Sequence changes in a minibinder against a Vibrio DUF4019 protein

The target was a DUF4019 domain-containing protein from Vibrio.

Target sequence: MLRILTLLLSCWAASVAASSNRVEQVADAWLTIVDSGEYAVSWRKSDEFFQSQISEEEWLAAVEKARNPLGEKVSRELVDKQVHADLPSAPSGDYLFITYRTDFETKLATKETLILRDNRGHWGVVGYFVE

Starting binder: DESPSESERRLIELLERMMRFMLRKLKEAAEDDDDDDDDDGDDDDDDDGIIVIYFFFFRFAYPILSDLRRRARERARLLLLD

Predicted structure:
């Protein structure tokens, strides 16, 4: 009886956690593409607004110069998350601003900011910034 | 449980921090590009890509921040009328 309830609660908790982290999974997947050096793919998988503001070629040059000197990602920790709806002077939709503290081989405590937009049920990256 | 004004203030603070960092990096790049005739051109080329992405994000973030600051000033003015 008690062991059956424990297993059910564990399955339920895991299912709820996965469901509530959908946009964070999109963010993590996109960052994994960047971490692996697949910069062209990261542009192709970004939001249409991002793509309209910077060409794939400009993005490749920029992200290479920003990330190549940092080396491999060692660890990444989400430290802040803000949800904002219908920002002024921006395309309509819900926005998620995620801040990470990230250690790279050459630089510790780097701050990454990732911005995603919900465009009619499809979350996509509209900004990435490394401090 | 966060109020709309607190949420807006947090975003203003985040954008202001990012803008200050970007402006500092742009200033540093401009000082390197002051037409110094020293032969160090290869190092300066690496910064051009970073400058483009900072400039792009500045164009995205600045209009948002400007409008949010205007809303905050207007709200403060209305509270003083009470």

All structures and all effects of sequence changes were inferred from computational predictions, not measured.

The first variant changed binder methionine 18 to leucine and phenylalanine 57 to leucine. Met18, in the first helix, lay against target Thr113 and Phe129; Phe57, in the second, had no consistent contact. The variant ranked better and became the parent. Leu18 kept both partners and Leu57 gained none, so the swapped residues' contacts did not explain the improvement.

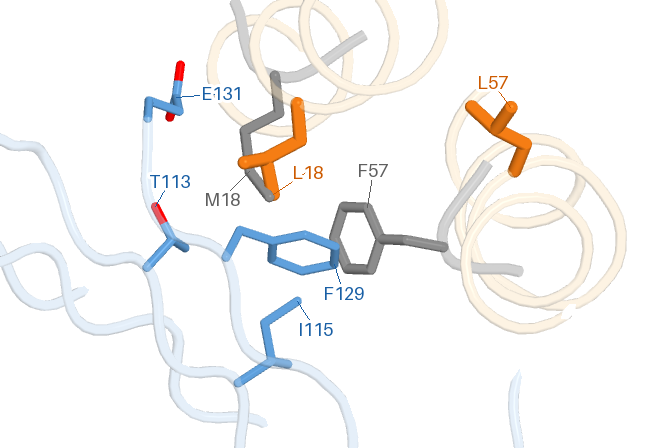
Methionine 18 to leucine and phenylalanine 57 to leucine, with old side chains gray, new ones orange and target residues, including Thr113 and Phe129, blue. Throughout, dashed lines are the polar contacts of just the one model drawn; a bond that most other predictions lack is treated as absent in the text.

Next, leucine 11 was changed to threonine and isoleucine 64 to tyrosine. Leu11 touched target His84, Leu87 and Phe97 and made a backbone hydrogen bond to Gln82, while Ile64 met Leu87 and Ala90. The pair was computed to be highly unfavorable, yielding no reliable complex. Threonine may have underfilled this largely nonpolar patch, or tyrosine crowded it.

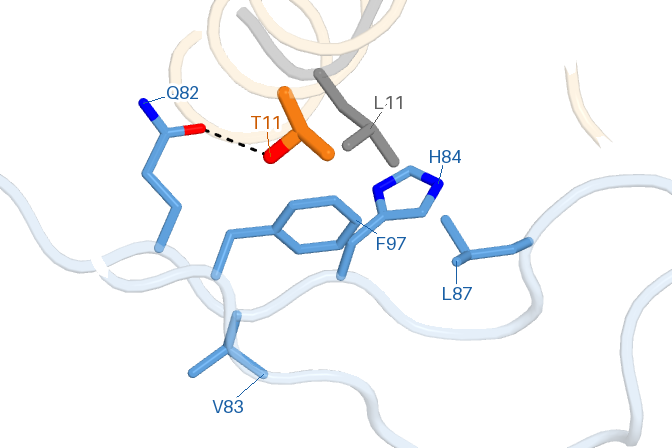
Leucine 11 to threonine, near target Gln82, His84, Leu87 and Phe97.

Valine 52 to proline was combined with proline 63 to alanine and arginine 71 to tyrosine. Val52 contacted target Ile54, Glu58, Trp59 and Ala62, Pro63 grazed Ser89, and Arg71 rested on Pro88. This variant ranked worse. Pro52 only brushed Glu58, and Tyr71 lost contact. Reduced packing, or helix distortion by the new proline, was a plausible cause.

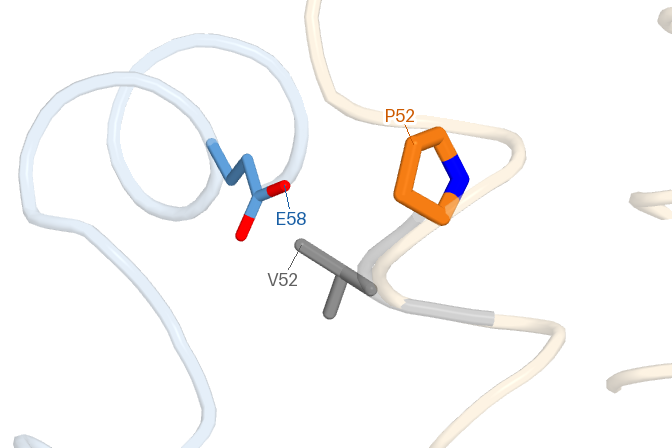
Valine 52 to proline beside target Glu58, with the old binder overlaid on the new pose.

Another variant changed leucine 14 to methionine, arginine 17 to glutamate and aspartate 67 to glutamate. Leu14 touched target Phe97, and Asp67 touched Pro88. Arg17 formed a salt bridge with target Glu131 and a hydrogen bond with Thr113, but lay near the like-charged Lys111. The ranking was essentially unchanged, and the parent was kept. Met14 added Gln82, Glu67 stayed on Pro88, and Glu17 paired with Lys111, apparently trading one salt bridge for another.

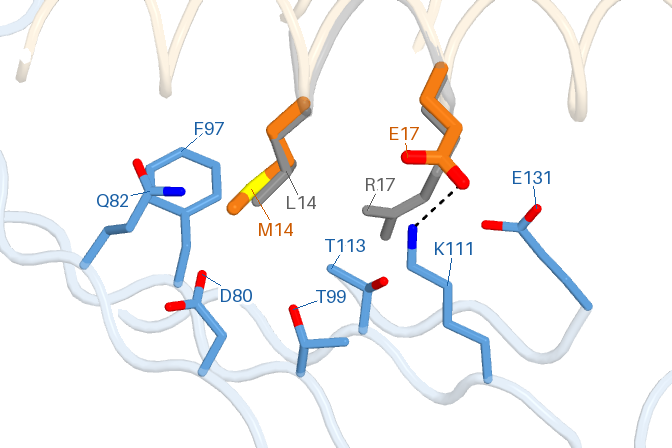
Arginine 17 to glutamate and leucine 14 to methionine, near target Phe97, Lys111 and Glu131.

Arginine 17 to asparagine, leucine 18 to arginine and arginine 71 to glycine were then tested together. These residues had contacted target Glu131, Phe129 and Pro88, respectively. The result ranked far worse, with no dependable placement of the binder. Forcing a charge into the nonpolar contact at position 18 may have been costly, although that swap was not isolated.

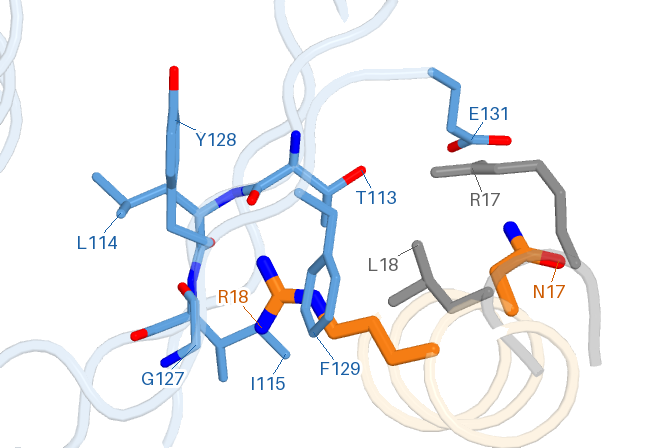
Leucine 18 to arginine and arginine 17 to asparagine, overlaid on the parent's pose near target Thr113, Phe129 and Glu131.

The next swaps were leucine 11 to asparagine, leucine 18 to alanine and phenylalanine 21 to tyrosine. The leucines covered target Phe97 and Phe129, respectively, and Phe21 lay on Val130 and Glu131. The combination was computed to be strongly unfavorable. No credible complex emerged, probably because the first helix lost two hydrophobic contacts at once.

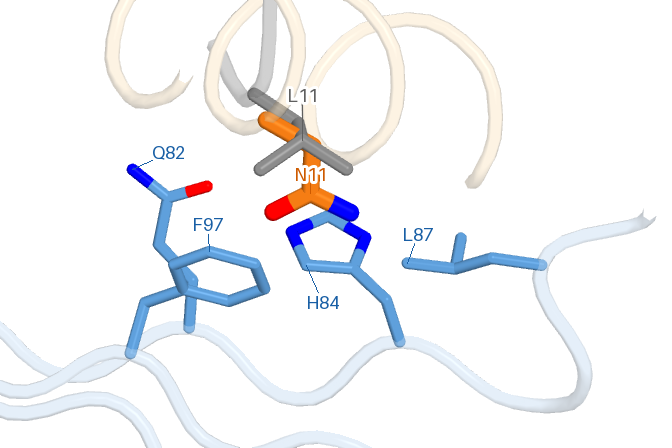
Leucine 11 to asparagine, overlaid on the parent's pose near target His84, Leu87 and Phe97.

Arginine 10 to histidine was paired with isoleucine 51 to valine. Arg10 formed a salt bridge with target Asp80 and touched Gln82, and Ile51 touched Glu58. This variant ranked about level with the parent, which was retained. His10 kept only Gln82, and Val51 stayed on Glu58, suggesting that the salt bridge contributed little.

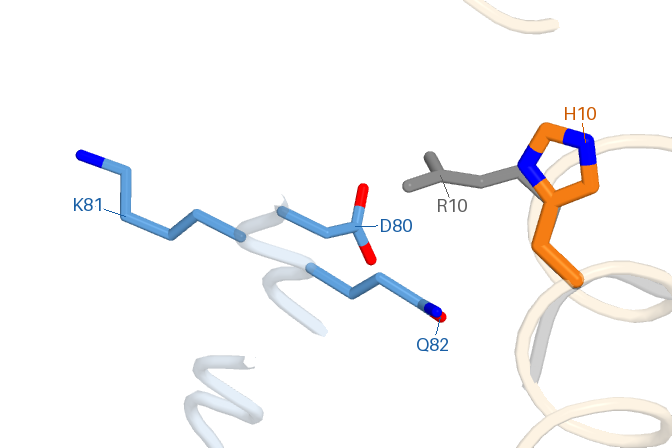
Arginine 10 to histidine, beside target Asp80 and Gln82.

A further variant changed leucine 18 to isoleucine, aspartate 46 to asparagine and arginine 59 to aspartate. Leu18 met target Thr113 and Phe129, Asp46 formed a salt bridge with Lys65, and Arg59 hydrogen-bonded to Gln53. The swaps were computed to be roughly neutral and were not kept. Ile18 retained Phe129, Asn46 hydrogen-bonded to Lys65, and Asp59 lost contact. Preserving the nonpolar contact with Phe129 seemed sufficient at position 18.

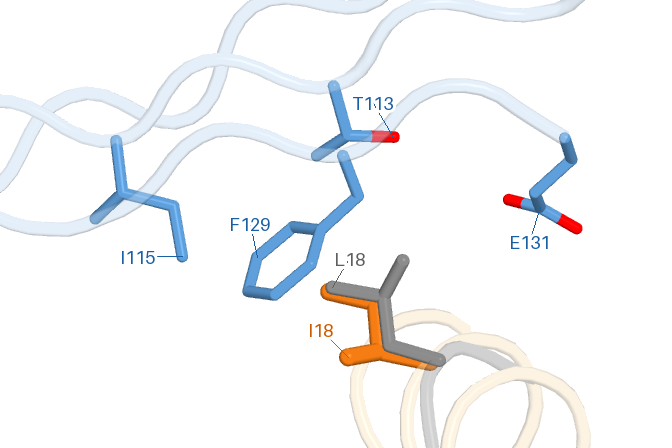
Leucine 18 to isoleucine, near target Thr113 and Phe129.

Arginine 17 was next changed to histidine, and valine 52 to threonine. Arg17 had paired with target Glu131, and Val52 had nestled among Ile54, Glu58, Trp59 and Ala62. The variant ranked below the parent. His17 made hydrogen bonds to Lys111 and Glu131 but no salt bridge, while Thr52 retained only Glu58. Either the lost charge pair or a hydroxyl at a mostly nonpolar site could have been responsible.

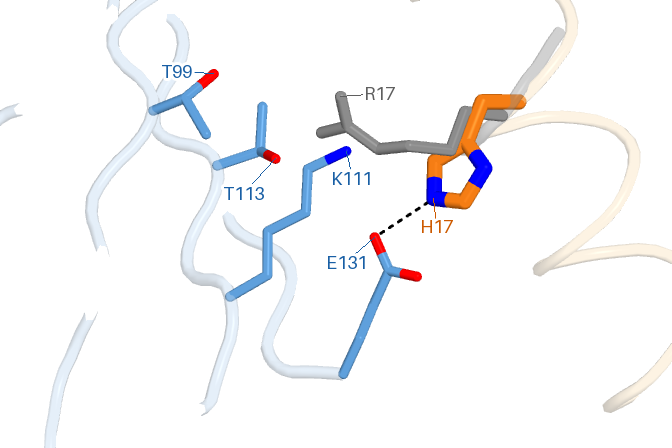
Arginine 17 to histidine, near target Lys111, Thr113 and Glu131.

Leucine 15 to tyrosine was tested with isoleucine 51 to proline and arginine 71 to methionine. Leu15 grazed target Phe97, Ile51 touched Glu58, and Arg71 touched Pro88. These swaps ranked much worse and left the binder's position uncertain. Proline may have disrupted the second helix, or tyrosine may have been too bulky beside Phe97.

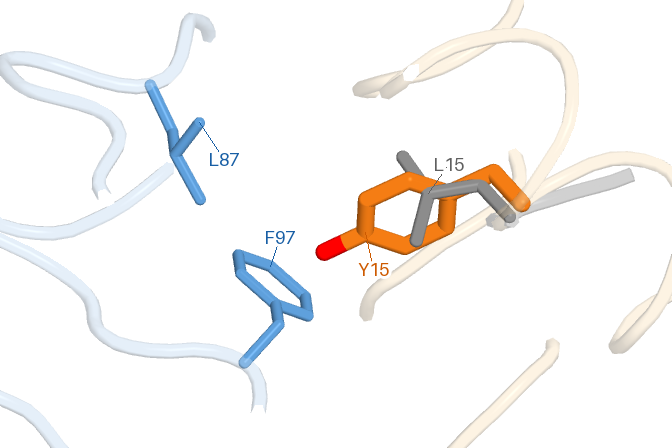
Leucine 15 to tyrosine, near target Leu87 and Phe97.

The following variant changed aspartate 44 to alanine, phenylalanine 55 to alanine and arginine 71 to glutamine. Asp44 had no regular partner, Phe55 sat against target Phe49, Phe50, Gln53 and Ile54, and Arg71 met Pro88. The set was computed to be unfavorable. Neither alanine engaged the target, and Gln71 only skimmed Pro88. Removing the ring from an aromatic patch was the likeliest cost.

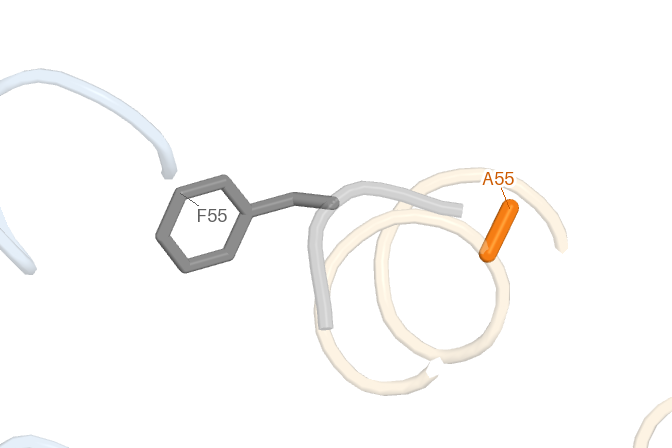
Phenylalanine 55 to alanine, with the old binder overlaid on the new pose.

Arginine 10 to tyrosine, aspartate 48 to glutamine and arginine 71 to lysine came next. Arg10 paired with target Asp80, Asp48 touched Glu58 near the like-charged Glu57, and Arg71 lay on Pro88. A worse ranking followed. Gln48 contacted both glutamates without repulsion, but Tyr10 kept only Gln82, Lys71 disengaged, and binder Leu11 lost its backbone hydrogen bond. Since histidine had been tolerated at position 10, the missing salt bridge alone was an unlikely explanation.

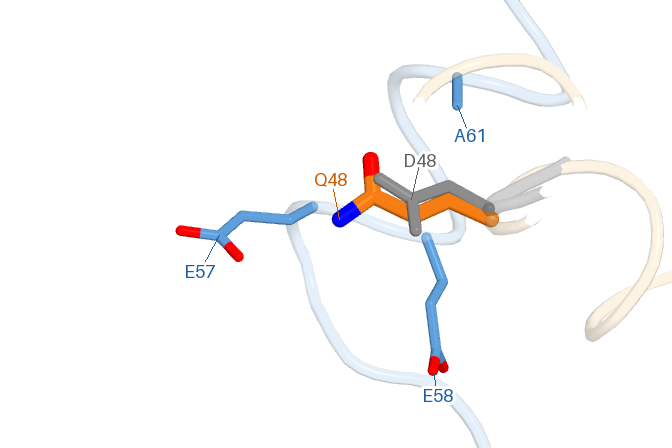
Aspartate 48 to glutamine, near target Glu57, Glu58 and Ala61.

Leucine 11 to lysine was combined with leucine 14 to phenylalanine and phenylalanine 21 to asparagine. Both leucines contacted target Phe97, and Phe21 contacted Val130 and Glu131. The variant ranked far below the parent, without a trustworthy complex. As with threonine and asparagine, a polar side chain probably suited position 11 poorly, though each had come with other swaps.

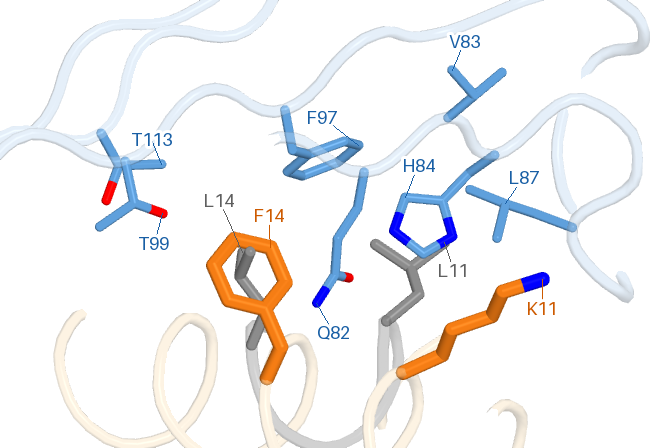
Leucine 11 to lysine and leucine 14 to phenylalanine, around target His84, Leu87 and Phe97.

Another set changed leucine 15 to isoleucine, arginine 17 to tyrosine and methionine 22 to tyrosine. Leu15 lightly touched target Phe97, Arg17 paired with Glu131, and Met22 lay on Phe129. The computed effect was very unfavorable, and no convincing pose was found. Two added rings may have crowded the first helix against the target's strands.

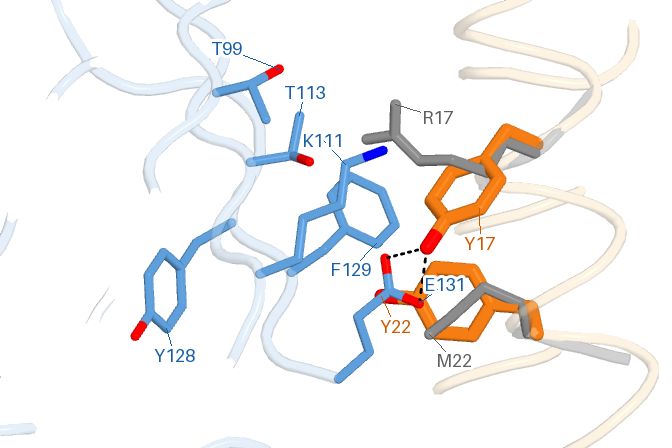
Arginine 17 to tyrosine and methionine 22 to tyrosine, near target Lys111, Phe129 and Glu131.

Aspartate 46 to leucine, isoleucine 53 to valine and proline 63 to glycine were then introduced. Asp46 formed a salt bridge with target Lys65, Ile53 had no stable contact, and Pro63 grazed Ser89. This variant ranked better and replaced the parent. The pose shifted: Leu46 met target Ala61, and Val53 settled among Ile54, Glu58, Trp59 and Ala62, the site Val52 had occupied. Gly63 still grazed Ser89, and binder Asp48 no longer lay near target Glu57. Improved nonpolar packing and reduced repulsion may have helped, but no single swap could be credited.

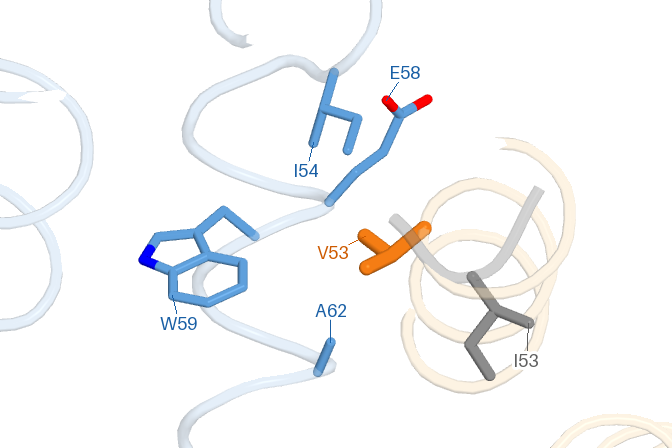
Isoleucine 53 to valine among target Ile54, Glu58, Trp59 and Ala62, with the old binder overlaid on the new pose.

In this parent, methionine 22 was changed to serine, leucine 65 to histidine and leucine 68 to threonine. Met22 touched target Phe129, Leu65 had no lasting partner, and Leu68 touched Leu87. The variant ranked much worse and gave no reliable pose. Small polar residues probably stripped nonpolar contact from both helices.

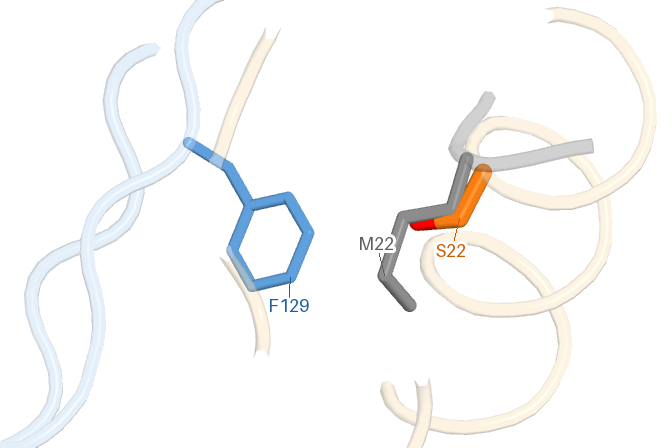
Methionine 22 to serine, beside target Phe129.

Leucine 14 to threonine was tested with phenylalanine 21 to histidine and aspartate 32 to glutamate. Leu14 contacted target Phe97 and Thr113, Phe21 spanned Phe129, Val130 and Glu131, and Asp32 brushed Lys65. The ranking barely moved, so the parent stood. Thr14 hydrogen-bonded to Gln82, His21 kept Phe129 and Glu131 while bonding to the Val130 backbone, and Glu32 formed a salt bridge with Lys65. New polar bonds apparently offset the lost packing.

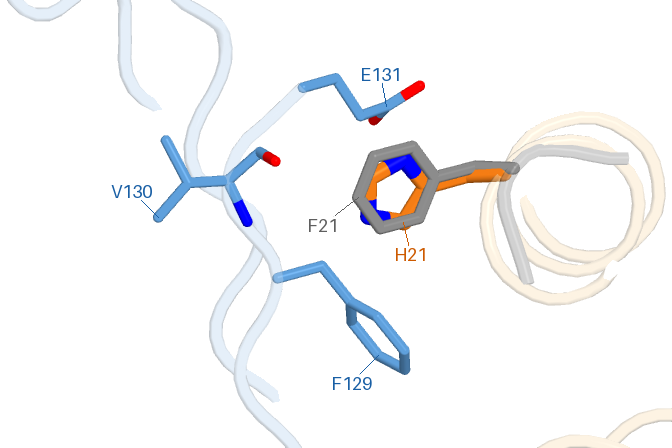
Phenylalanine 21 to histidine, against target Phe129, Val130 and Glu131.

The best design therefore carried five swaps: methionine 18 to leucine, aspartate 46 to leucine, isoleucine 53 to valine, phenylalanine 57 to leucine and proline 63 to glycine. It ranked better than the start, and its interface was predicted with confidence.

Final binder: DESPSESERRLIELLERLMRFMLRKLKEAAEDDDDDDDDDGDDDDLDDGIIVVYFFLFRFAYGILSDLRRRARERARLLLLD

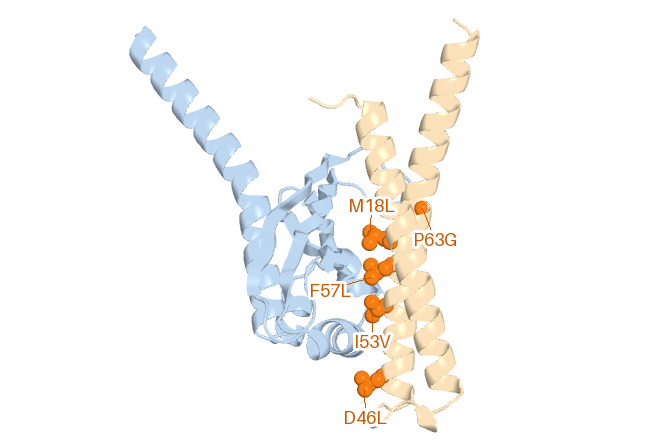
The final complex, with the target pale blue, the binder pale orange and side chains that differ from the start as orange spheres.

Overall, the predictions favored nonpolar packing from both helices, although grouped swaps left individual contributions uncertain. In the first helix, they favored leucine at position 11 against target His84 and Phe97, leucine or isoleucine at 18 against Phe129, and methionine at 22 beside it. Position 17 accepted either charge between target Lys111 and Glu131, and positions 10, 14 and 21 tolerated some polar replacements.

In the second helix, the preferred design placed Leu46 on target Ala61, Val53 against Trp59 and Ala62, Phe56 and Phe60 around target Phe49, and Ile64 and Leu68 on Leu87. Binder Asp67 and Arg71 hydrogen-bonded to the target loop from Ala85 to Ser89, and every variant replacing Arg71 ranked worse. The predictions argued against polar residues at 11, charged or very small ones at 18, polar replacements at 22, proline at 51 or 52, and removing aromatic cover from the target's Phe49 and Phe50 patch.